The binder covers a patch of the target that runs from a helical face onto a neighbouring strand and the loops beside it. The helices offer histidines, a tyrosine, an asparagine and some greasy residues. The strand adds leucines, and the loops add tryptophans, an arginine and exposed backbone. The target is a DinB family protein from an Ignavibacteria bacterium, and the sequence shown may be only one domain of it. The binder is a nanobody, a single antibody domain that reaches its target mostly through three loops, CDR1 to CDR3. Every structure and every binding effect described here was computed by a model; none was measured in a laboratory.

Target sequence: MAAKFRKGVKGALLDEYQNAVNDLKKNISDINETDLKIISGHKTSNKDCVSVQSVLTHVVLCGYNYMTMIDIHKGNSDSPWPKRVFFNTIKEYNSALDRMFDHTVKTFDKVAESEMYEPDPAKKILTGWGQLYDYEQLMEHAIVHISRHRRQIQKFIQDRK
Starting nanobody sequence: QVQLQESGGGLVQPGGSLRLSCSASGSNVSDFVMGWYRQALGKQRELVANIFNEGGTRYIDSVKGRFTISRDNAKNMVYLQMNSLKPEDTAVYFCNALSLKSTPDEGLDHYWGQGTQVTVSS

The predicted pose of the binder on its target:
């Protein structure tokens, strides 16, 4: 089925995030279980991003963490932080990425189009890295983040050849 | 790991002033985004003000121009000067420290004090 464009700024950003998820899934489609676990990032500062497996787990976890930040920001201060989960197959990671994106859509069902841009710093989300984001900025960050990790995975695969 | 202890709360008449203090131990306040939050009876905890590690600040609209957050790194203290107090400012005020992270795959590490009661009534 051809994709329909979602409405407004919220819809456009969700469409771009969906495209980024789909691009990542394309790039990992031929990776087998052995290649998934190969350690490529020796002596990196982020030990959670040393293999295709660990990068994929990190991407899924970050996708849920952004939504938990939104839930907390909207008053659910006791929302639990999601747990890091490793999978052994690309099929499982594809399903996890799809569930992560579906969760993102459901979270943004609670965000009105008028809330996407927020000029008042006191109404912005305080991120774990100390910056103030509105919902538009958080989605932009999420899109760039997953795309950067897709390129990291491409490099891991290229370096094996 | 940081431990926070608030002081300076109390009973004050409308239009009065109070200065809340937050003493930190175990870590330097300069390494955190510091803040004051408040919780009125029957309501959820809400932001009042933050002071960022580079010195920038933010305030909710209802306190702008009346409250000032400040930090003394040498004394490891954070303050909230509250002027022109109103009955709607009545709440338990909590000091908060956010430990900064380099990646979005970790949850937020907020550290809280025990709170200090501020009551504004005739």
């Amino acid at each position: 089925m051809a994709a329909k464009f979602r409405k407004g700024v919220k819809g456009a950003l969700l469409d771009e995030y969906q495209n980024a998820v789909n691009d990542l899934k394309k790039n990992i489609s031929d990776i087998n279980e052995t290649d998934l676990k190969i350690i490529s990032g020796h002596k990196t500062s982020n030990k959670d991003c040393v293999s295709v497996q660990s990068v994929l787990t990190h991407v899924v976890l970050c996708g849920y963490n952004y939504m938990t930040m939104i839930d907390i920001h909207k008053g659910n201060s006791d929302s639990p932080w999601p747990k890091r989960v490793f999978f052994n197959t690309i099929k499982e990671y594809n399903s996890a990425l799809d569930r992560m994106f579906d969760h993102t859509v459901k979270t943004f069902d609670k965000v009105a189009e008028s809330e996407m841009y927020e000029p008042d710093p006191a109404k912005k989300i305080l991120t774990g890295w100390g910056q103030l984001y509105d919902y538009e900025q958080l989605m932009e960050h999420a899109i760039v983040h997953i795309s950067r990790h897709r390129r990291q995975i491409q490099k891991f695969i290229q370096d094996r050849k | 790991q940081v431990q926070l202890q608030e002081s300076g709360g109390g009973l004050v008449q409308p239009g009065g002033s109070l200065r809340l203090s937050c003493s930190a131990s175990g870590s330097n306040v300069s390494d955190f985004v510091m803040g004051w939050y408040r919780q009125a009876l029957g309501k959820q905890r809400e932001l009042v003000a933050n002071i960022f590690n580079e010195g920038g600040t933010r305030y909710i609209d209802s306190v702008k121009g009346r409250f000032t957050i400040s930090r003394d790194n040498a004394k490891n203290m954070v303050y909230l000067q509250m002027n022109s107090l109103k009955p709607e400012d009545t709440a338990v005020y909590f000091c908060n420290a956010l430990s900064l992270k380099s990646t979005p795959d970790e949850g937020l590490d907020h550290y809280w004090g025990q709170g200090t009661q501020v009551t504004v009534s005739s």

Residue numbers simply count along each chain as shown, so they differ from the usual antibody numbering schemes.

In the starting model, CDR3 did much of the work. Binder L98 sat against target L126, and L100 against W129. The backbone of K101 hydrogen-bonded to the backbone of G128. P104 nestled among C62, Y66, W129 and H145, while its backbone hydrogen-bonded to N65. D105 formed a salt bridge with R84 and a hydrogen bond with H58, though it also lay near the like-charged D48. L108 leaned on W81. From CDR2, F52 covered L126 and L132, and the side chain of R58 hydrogen-bonded to the backbone of P121 and K124. The framework helped at the edge: L47 touched A122, Q44 hydrogen-bonded to the backbone of G75, and D61 sat near D120, another pair of like charges.

Each trial below changed the working design, meaning the best design so far, and was judged against it.

Trial 1 made two mutations in CDR3, P104E and E106M. Introducing P104E and E106M was predicted to raise binding to the target, so the pair entered the working design. P104 had offered a greasy ring to C62, Y66, W129 and H145. E104 instead hydrogen-bonded to H58, H145 and H149 and lay against N46 and H58. Residue 106, which had only grazed N65, now rested as methionine on L61, C62 and N65. T103 gained contact with W129 and H141, while D105 gave up its contacts with H58. A likely reason is that an acid suits a histidine-rich pocket better than proline does, but the two mutations were not separated.

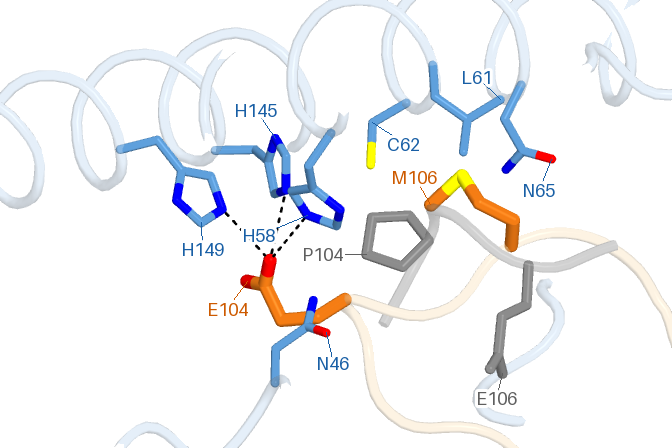
P104E and E106M near target residues N46, H58, L61, C62, N65, H145 and H149, with the old side chains in gray, the new ones in orange, the target's residues in blue, and the old binder laid onto the new pose. Here and below, any dashes link polar atoms that lie close in one sampled model; the discussion ignores those that don't recur across predictions.

Trial 2 combined G56S in CDR2 with K101S and E104P in CDR3. In silico, this trio should lower affinity for the target by a large margin, so the working design stayed as it was. S56, like G56, had no steady contact with the target. S101 kept the backbone-to-backbone hydrogen bond with G128. At 104, proline lost the hydrogen bonds to the histidines and returned to C62, W129 and a backbone bond to N65. The whole pose shifted, and L100 and T103 came away from W129. The loss of the acid probably contributed, though the other mutations may have mattered too.

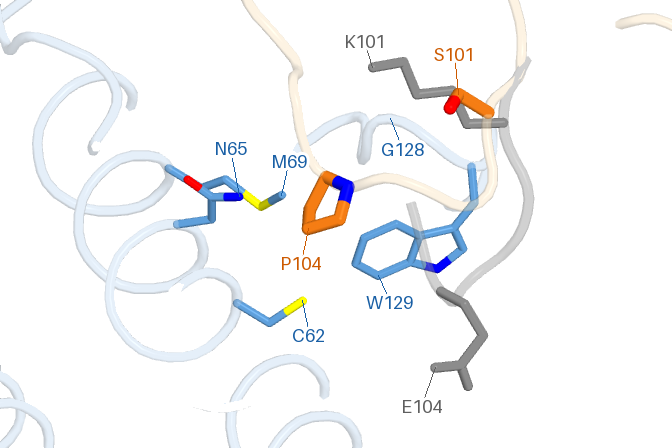
E104P and K101S near C62, N65, M69, G128 and W129, with the old binder laid onto the new pose.

Trial 3 changed two CDR2 residues, F52I and Y59T. All told, the F52I and Y59T variant was predicted to bind the target far more weakly, and it was set aside. In the working design, F52 covered L126 and L132, while Y59 made only slight contact with A122. The model could not settle on a reliable placement for the variant, so its new contacts cannot be read. Isoleucine is greasy but smaller than phenylalanine and lacks the flat ring, so it may have covered the leucines less well. Y59T changed alongside it, and the blame cannot be divided.

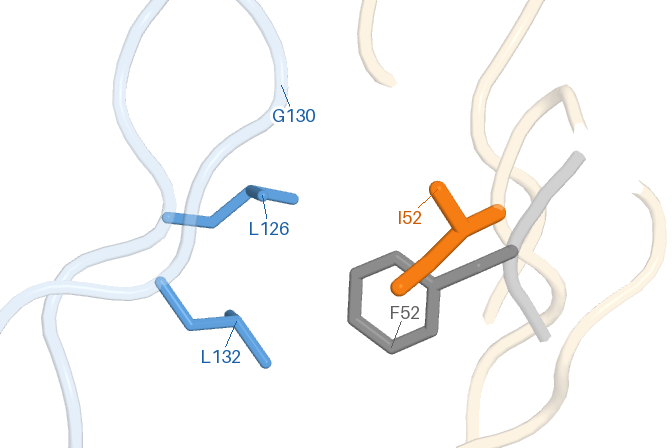
F52I near L126, G130 and L132.

Trial 4 paired Y59I in CDR2 with L100S in CDR3. Checked in silico, the pair looked like a binder downgrade, and the working design did not change. I59 grazed A122 just as the tyrosine had. The clearer change was at 100, where leucine had rested on W129 and serine scarcely reached it. Nearby, the K101 backbone bond to G128 and the G107 backbone bond to N65 were lost, although V33 gained contact with G130. Serine is small and polar, which probably makes it a poor partner for a large aromatic surface.

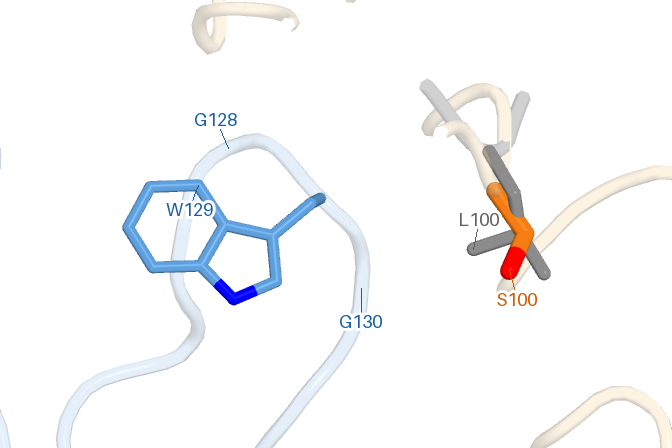
L100S near G128, W129 and G130.

Trial 5 made two CDR3 residues larger, T103L and M106W. The pair was predicted to weaken binding to the target and was not kept. L103 held on to W129 but lost H141. W106 stayed against L61 and N65 and reached W81, but gave up C62. The larger change was next door, where E104 lost its hydrogen bonds to H58, H145 and H149. The added bulk may have pushed the acid out of place, though the model does not show which mutation was responsible.

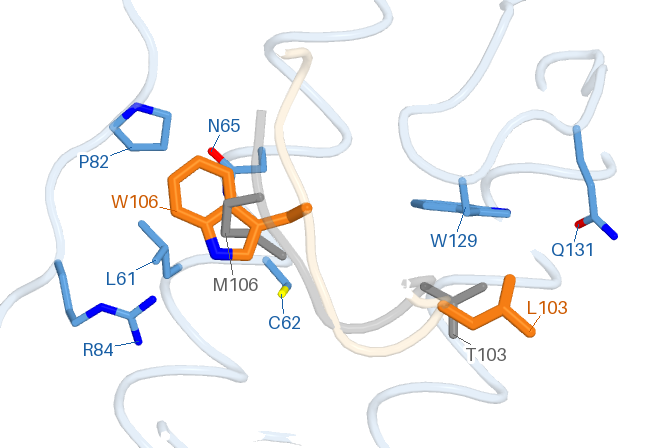
M106W and T103L near L61, C62, N65, P82, R84, W129 and Q131.

Trial 6 tested a single mutation in CDR3, S102T. Introducing S102T was predicted to leave binding to the target about the same, so the working design stayed in place. S102 sat at the margin of the interface, in faint contact with W129, and T102 did the same. The mutation adds one methyl group and keeps the hydroxyl, so a small effect is what one would expect at a position with so little contact.

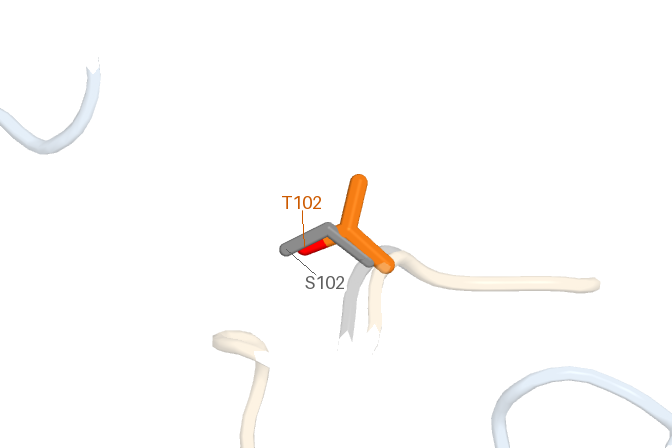
S102T, with no target residue close enough to be drawn.

Trial 7 tested L108G, near the end of CDR3. In silico, L108G should lower affinity for the target, and the mutation was dropped. L108 had leaned on W81, whereas G108 only brushed W81 and G128. The loop also rearranged: T103 left W129 and H141, and E104 lost its bond to H58 while gaining contact with W129 and a backbone bond to H141. Glycine has no side chain to set against the tryptophan, which probably accounts for part of the loss.

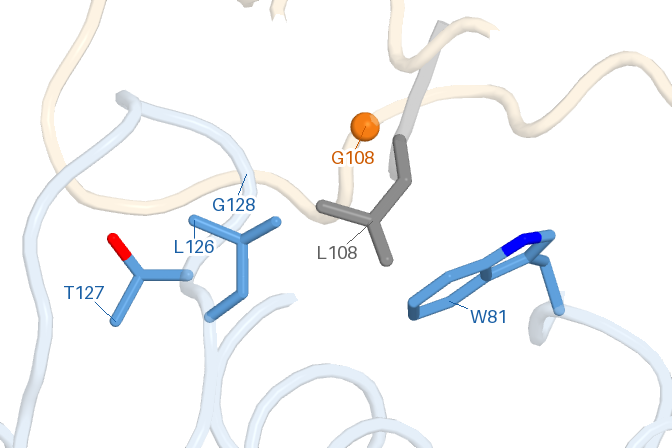
L108G near W81, L126, T127 and G128.

Trial 8 joined R58K in CDR2 to L100F in CDR3. All told, the R58K and L100F variant was predicted to bind the target far more weakly, and the working design stood. R58 had hydrogen-bonded to the backbone of P121 and K124 and lain along P121 and L132, while L100 had rested on W129. The model gave no trustworthy placement for the variant, so neither new contact can be described. Lysine keeps arginine's positive charge but has fewer groups for hydrogen bonding, which may have cost it here. L100F could equally have done harm.

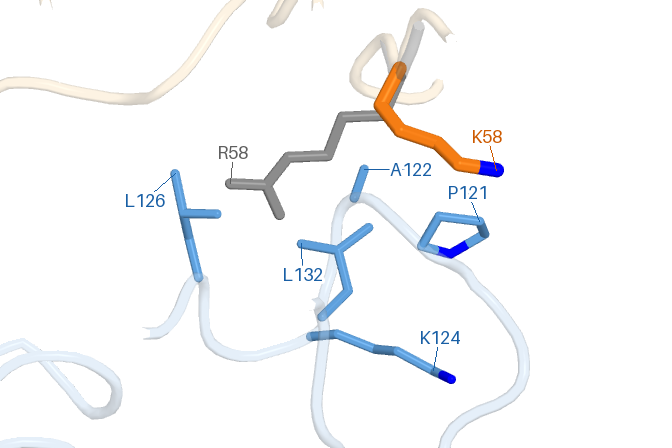
R58K near P121, A122, K124, L126 and L132, with the variant laid onto the earlier design's pose.

Trial 9 tested K101N in CDR3. Checked in silico, K101N looked like a binder upgrade, and it joined the working design. The direct contact did not change, because residue 101 met the backbone of G128 through its own backbone both before and after. What moved was E104. Its backbone now bonded to N65, its side chain bonded to Y66, and it lay against W129, while its bond to H58 was lost. T103 also let go of W129 and H141. The gain may have come through this resettling of the loop, but the contacts do not show why asparagine would prompt it.

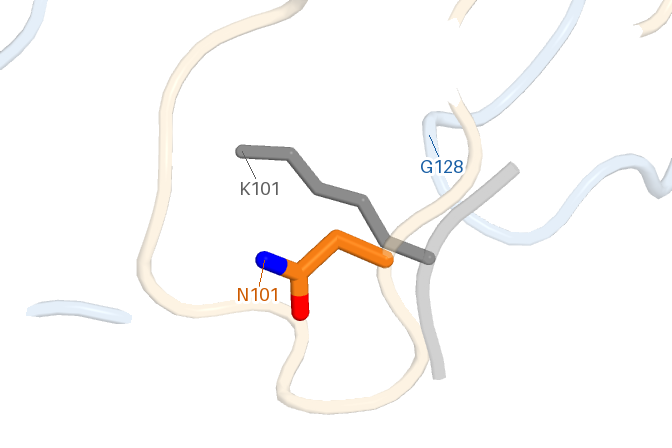
K101N near G128.

Trial 10 tested D105I in CDR3. D105I was predicted to weaken binding to the target severely and was rejected. D105 had been bound to R84 by a salt bridge and to H58 by a hydrogen bond, with a further backbone bond to N65. I105 kept only its contact with L61. M106 picked up M69 and W81, and R58 lost P121. The isoleucine did remove the like charge near D48, but it could not answer the positive charge of R84, and that is the likely reason for the drop.

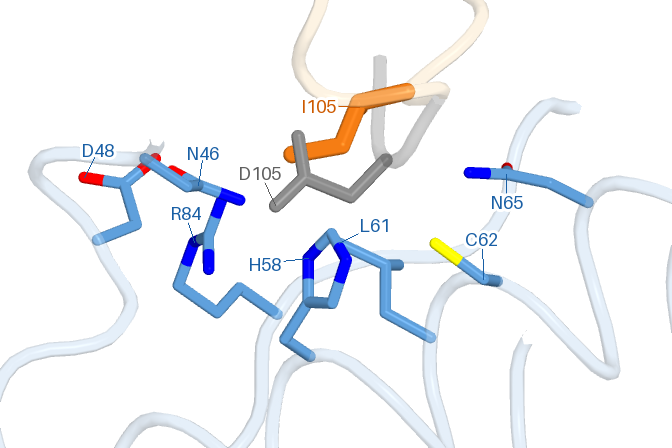
D105I near N46, D48, H58, L61, C62, N65 and R84.

Trial 11 combined G56A in CDR2 with G107P and L108P in CDR3. Introducing the trio was predicted to raise binding to the target, so all of it was carried forward. A56 still had no steady contact. G107 had only skimmed W81, but P107 rested against it. P108 kept leucine's contact with W81 and added G128. Proline's greasy ring suits a tryptophan surface, which may explain part of the gain. The share owed to each mutation is unknown.

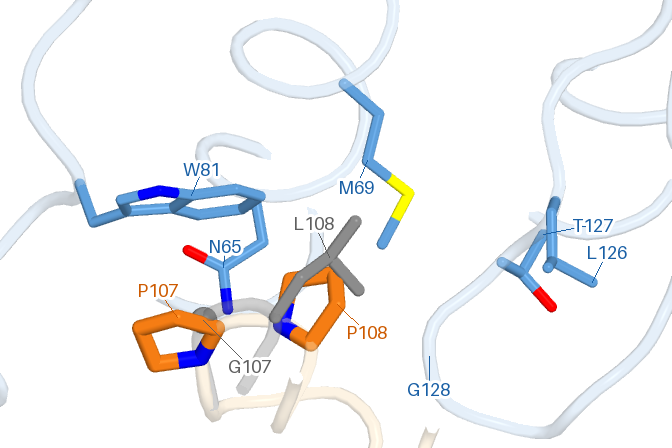
L108P and G107P near N65, M69, W81, L126, T127 and G128.

Trial 12 tested T103I in CDR3. In silico, T103I should lower affinity for the target, and the working design was left alone. T103 no longer had a steady contact in this design, whereas I103 pressed against N46. E104 lost its backbone bond to N65 and its side-chain bonds to Y66 and H141. D105 gained C62 and Y66, and Q44 again reached the backbone of G75. A greasy side chain against a polar asparagine is a poor match, and the disturbed glutamate probably added to the cost.

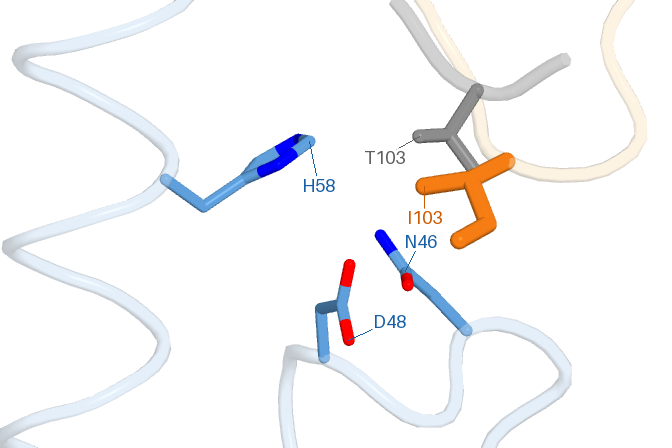
T103I near N46, D48 and H58.

Trial 13 combined Y59E in CDR2 with E104R and M106F in CDR3. All told, this variant was predicted to bind the target more weakly, and none of it was kept. E59 only grazed A122, as Y59 had. R104 still lay against W129 and H141 but lost the glutamate's hydrogen bonds. F106 spread over N65, Y66, M69, W81 and W129, far more than M106 had touched. Meanwhile D105 lost its salt bridge with R84. The extra greasy contact apparently did not make up for the lost polar bonds, though the trio cannot be untangled.

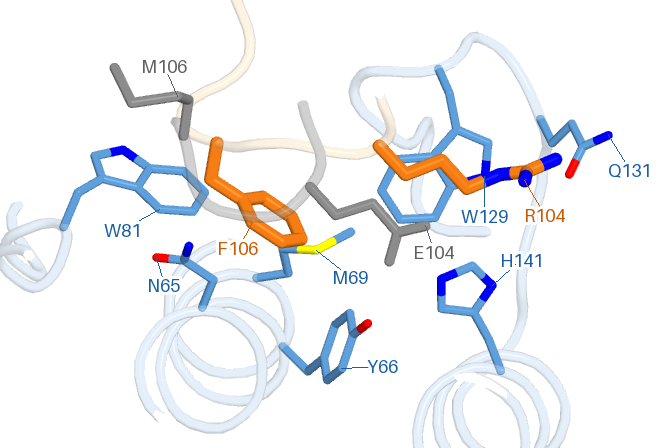
E104R and M106F near N65, Y66, M69, W81, W129, Q131 and H141.

Trial 14 combined N50F in CDR2 with S99Y and M106H in CDR3. Checked in silico, the trio looked like a binder downgrade and was discarded. F50 gained a firm hold on L126 and L132, where N50 had only met the edge of L126. Y99 and H106 did little more than the residues they replaced. R58, however, lost its hydrogen bonds to the backbone of P121 and K124 and its contact with P121. The bulk of F50 may have crowded the arginine, so that one contact was bought at the price of several.

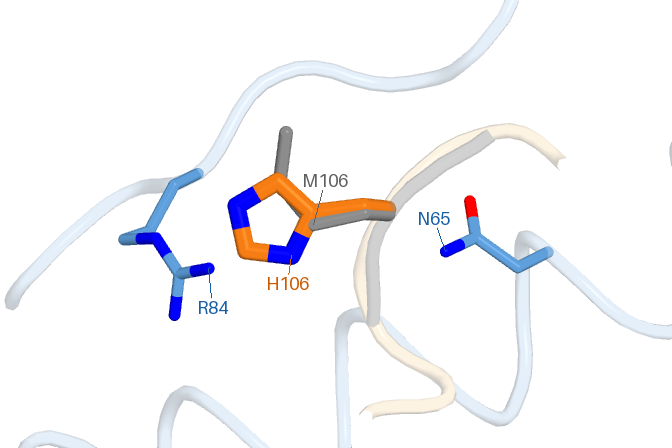
M106H near N65 and R84.

Trial 15 returned to position 105 with D105G. D105G was predicted to weaken binding to the target, and the aspartate stayed. G105 kept the backbone bond to N65 but lost the salt bridge with R84 and every contact with H58 and L61. E104 found a new salt bridge with R148, yet gave up N65 and Y66, and R58 slipped away from P121. With no side chain, glycine leaves R84 unanswered, which probably explains the loss.

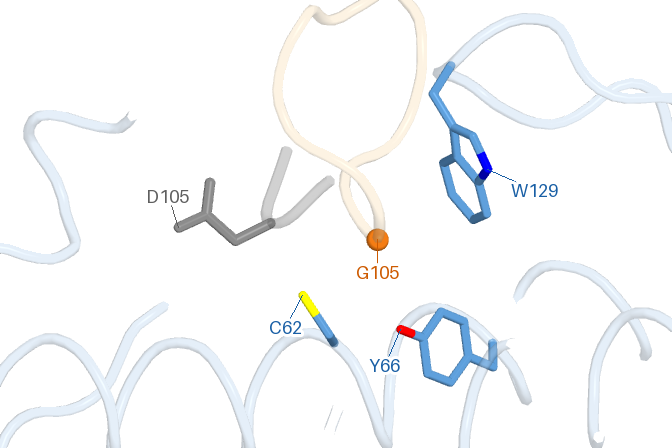
D105G near C62, Y66 and W129, with the old binder laid onto the new pose.

Trial 16 combined F52N in CDR2 with S99L and D105S in CDR3. Introducing the trio was predicted to lower binding to the target by a large margin, and the working design held. N52 had no steady contact where F52 had covered L126 and L132. L99 changed little. S105 kept L61, the backbone bond to N65 and a hydrogen bond to R84, but lost the salt bridge and H58. A polar asparagine facing leucines and an uncharged serine facing arginine are both weaker matches, and their effects were not separated.

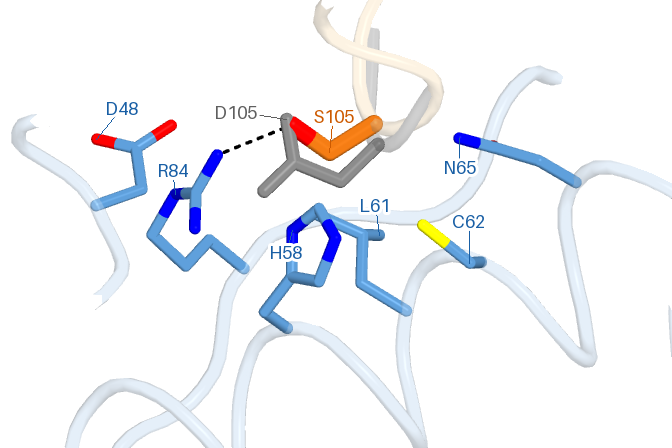
D105S near D48, H58, L61, C62, N65 and R84.

Trial 17 tested E104Q, which is close to a pure test of charge, since glutamine has nearly the same size and shape as glutamate. In silico, E104Q should lower affinity for the target, and the glutamate was retained. Q104 still lay against W129 and H141 and still bonded to H141. It lost the side-chain bond to Y66 and the backbone bond to N65. The likely lesson is that the negative charge itself helps here.

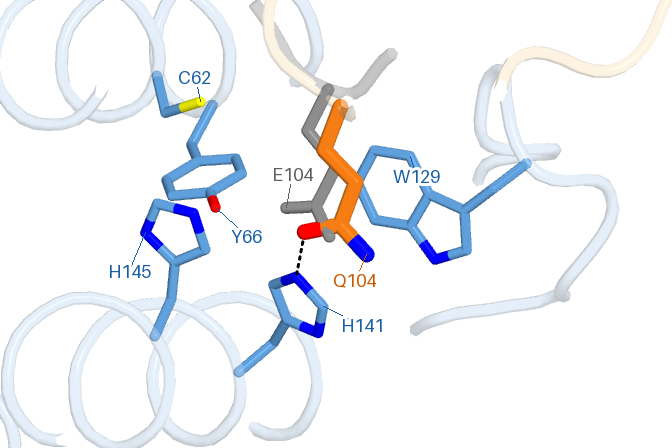
E104Q near C62, Y66, W129, H141 and H145.

Trial 18 combined V29F in CDR1 with H110Y at the far end of CDR3. All told, the V29F and H110Y variant was predicted to bind the target far more weakly, and the working design was unchanged. Neither original residue had a steady contact. F29 had none either, while Y110 gained a hydrogen bond to the backbone of L126. The contacts do not explain so large a fall, and they do not show which mutation caused it.

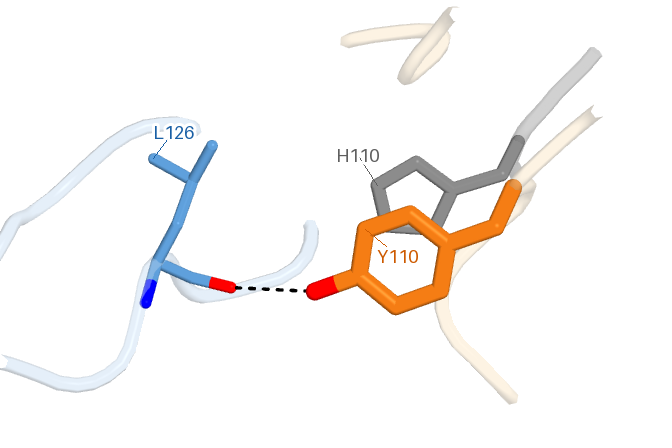
H110Y near L126.

The best design overall was therefore the one from trial 11. It carries G56A, K101N, P104E, E106M, G107P and L108P, and it was predicted to bind far better than the starting nanobody.

Final nanobody sequence: QVQLQESGGGLVQPGGSLRLSCSASGSNVSDFVMGWYRQALGKQRELVANIFNEGATRYIDSVKGRFTISRDNAKNMVYLQMNSLKPEDTAVYFCNALSLNSTEDMPPDHYWGQGTQVTVSS

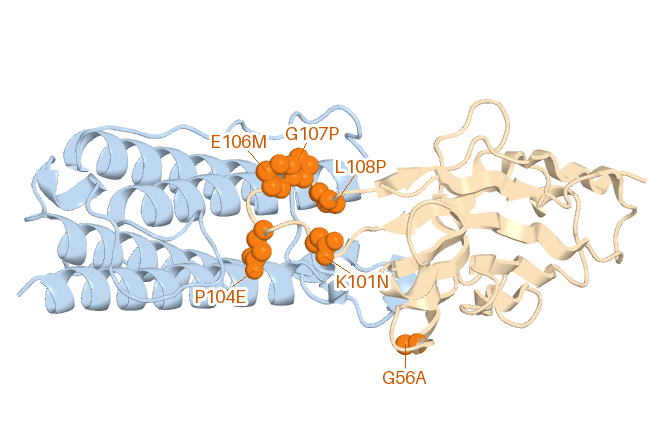
The whole final complex, with the target in pale blue, the binder in pale orange, and the side chains that differ from the start as orange spheres.

The predictions favor a binder that meets this target with acids at the centre of CDR3 and greasy residues around them. Position 105 wants aspartate, facing R84 and H58: isoleucine and glycine each lost ground alone, and serine did so in company. Position 104 wants glutamate, near Y66, W129 and H141. Glutamine alone was worse, and the variants carrying proline or arginine there also fell, though with other changes present.

Around that centre, the predictions favor a large aromatic at 52 over L126 and L132, arginine at 58 for the backbone of P121 and K124, and leucine at 100 against W129. Replacements at these positions were tried only alongside other mutations, so the case is suggestive. W81 wants a greasy partner: glycine at 108 fell short, while the prolines at 107 and 108 came in with a gain they shared with G56A. Asparagine at 101 helped for reasons the contacts leave open.

What to avoid is mostly added bulk or grease that disturbs the polar contacts. Isoleucine at 103 did so alone. Leucine there, larger rings at 106 and phenylalanine at 50 appeared only in combinations that ranked worse. A new contact is worth having, on these predictions, only if E104, D105 and R58 keep theirs.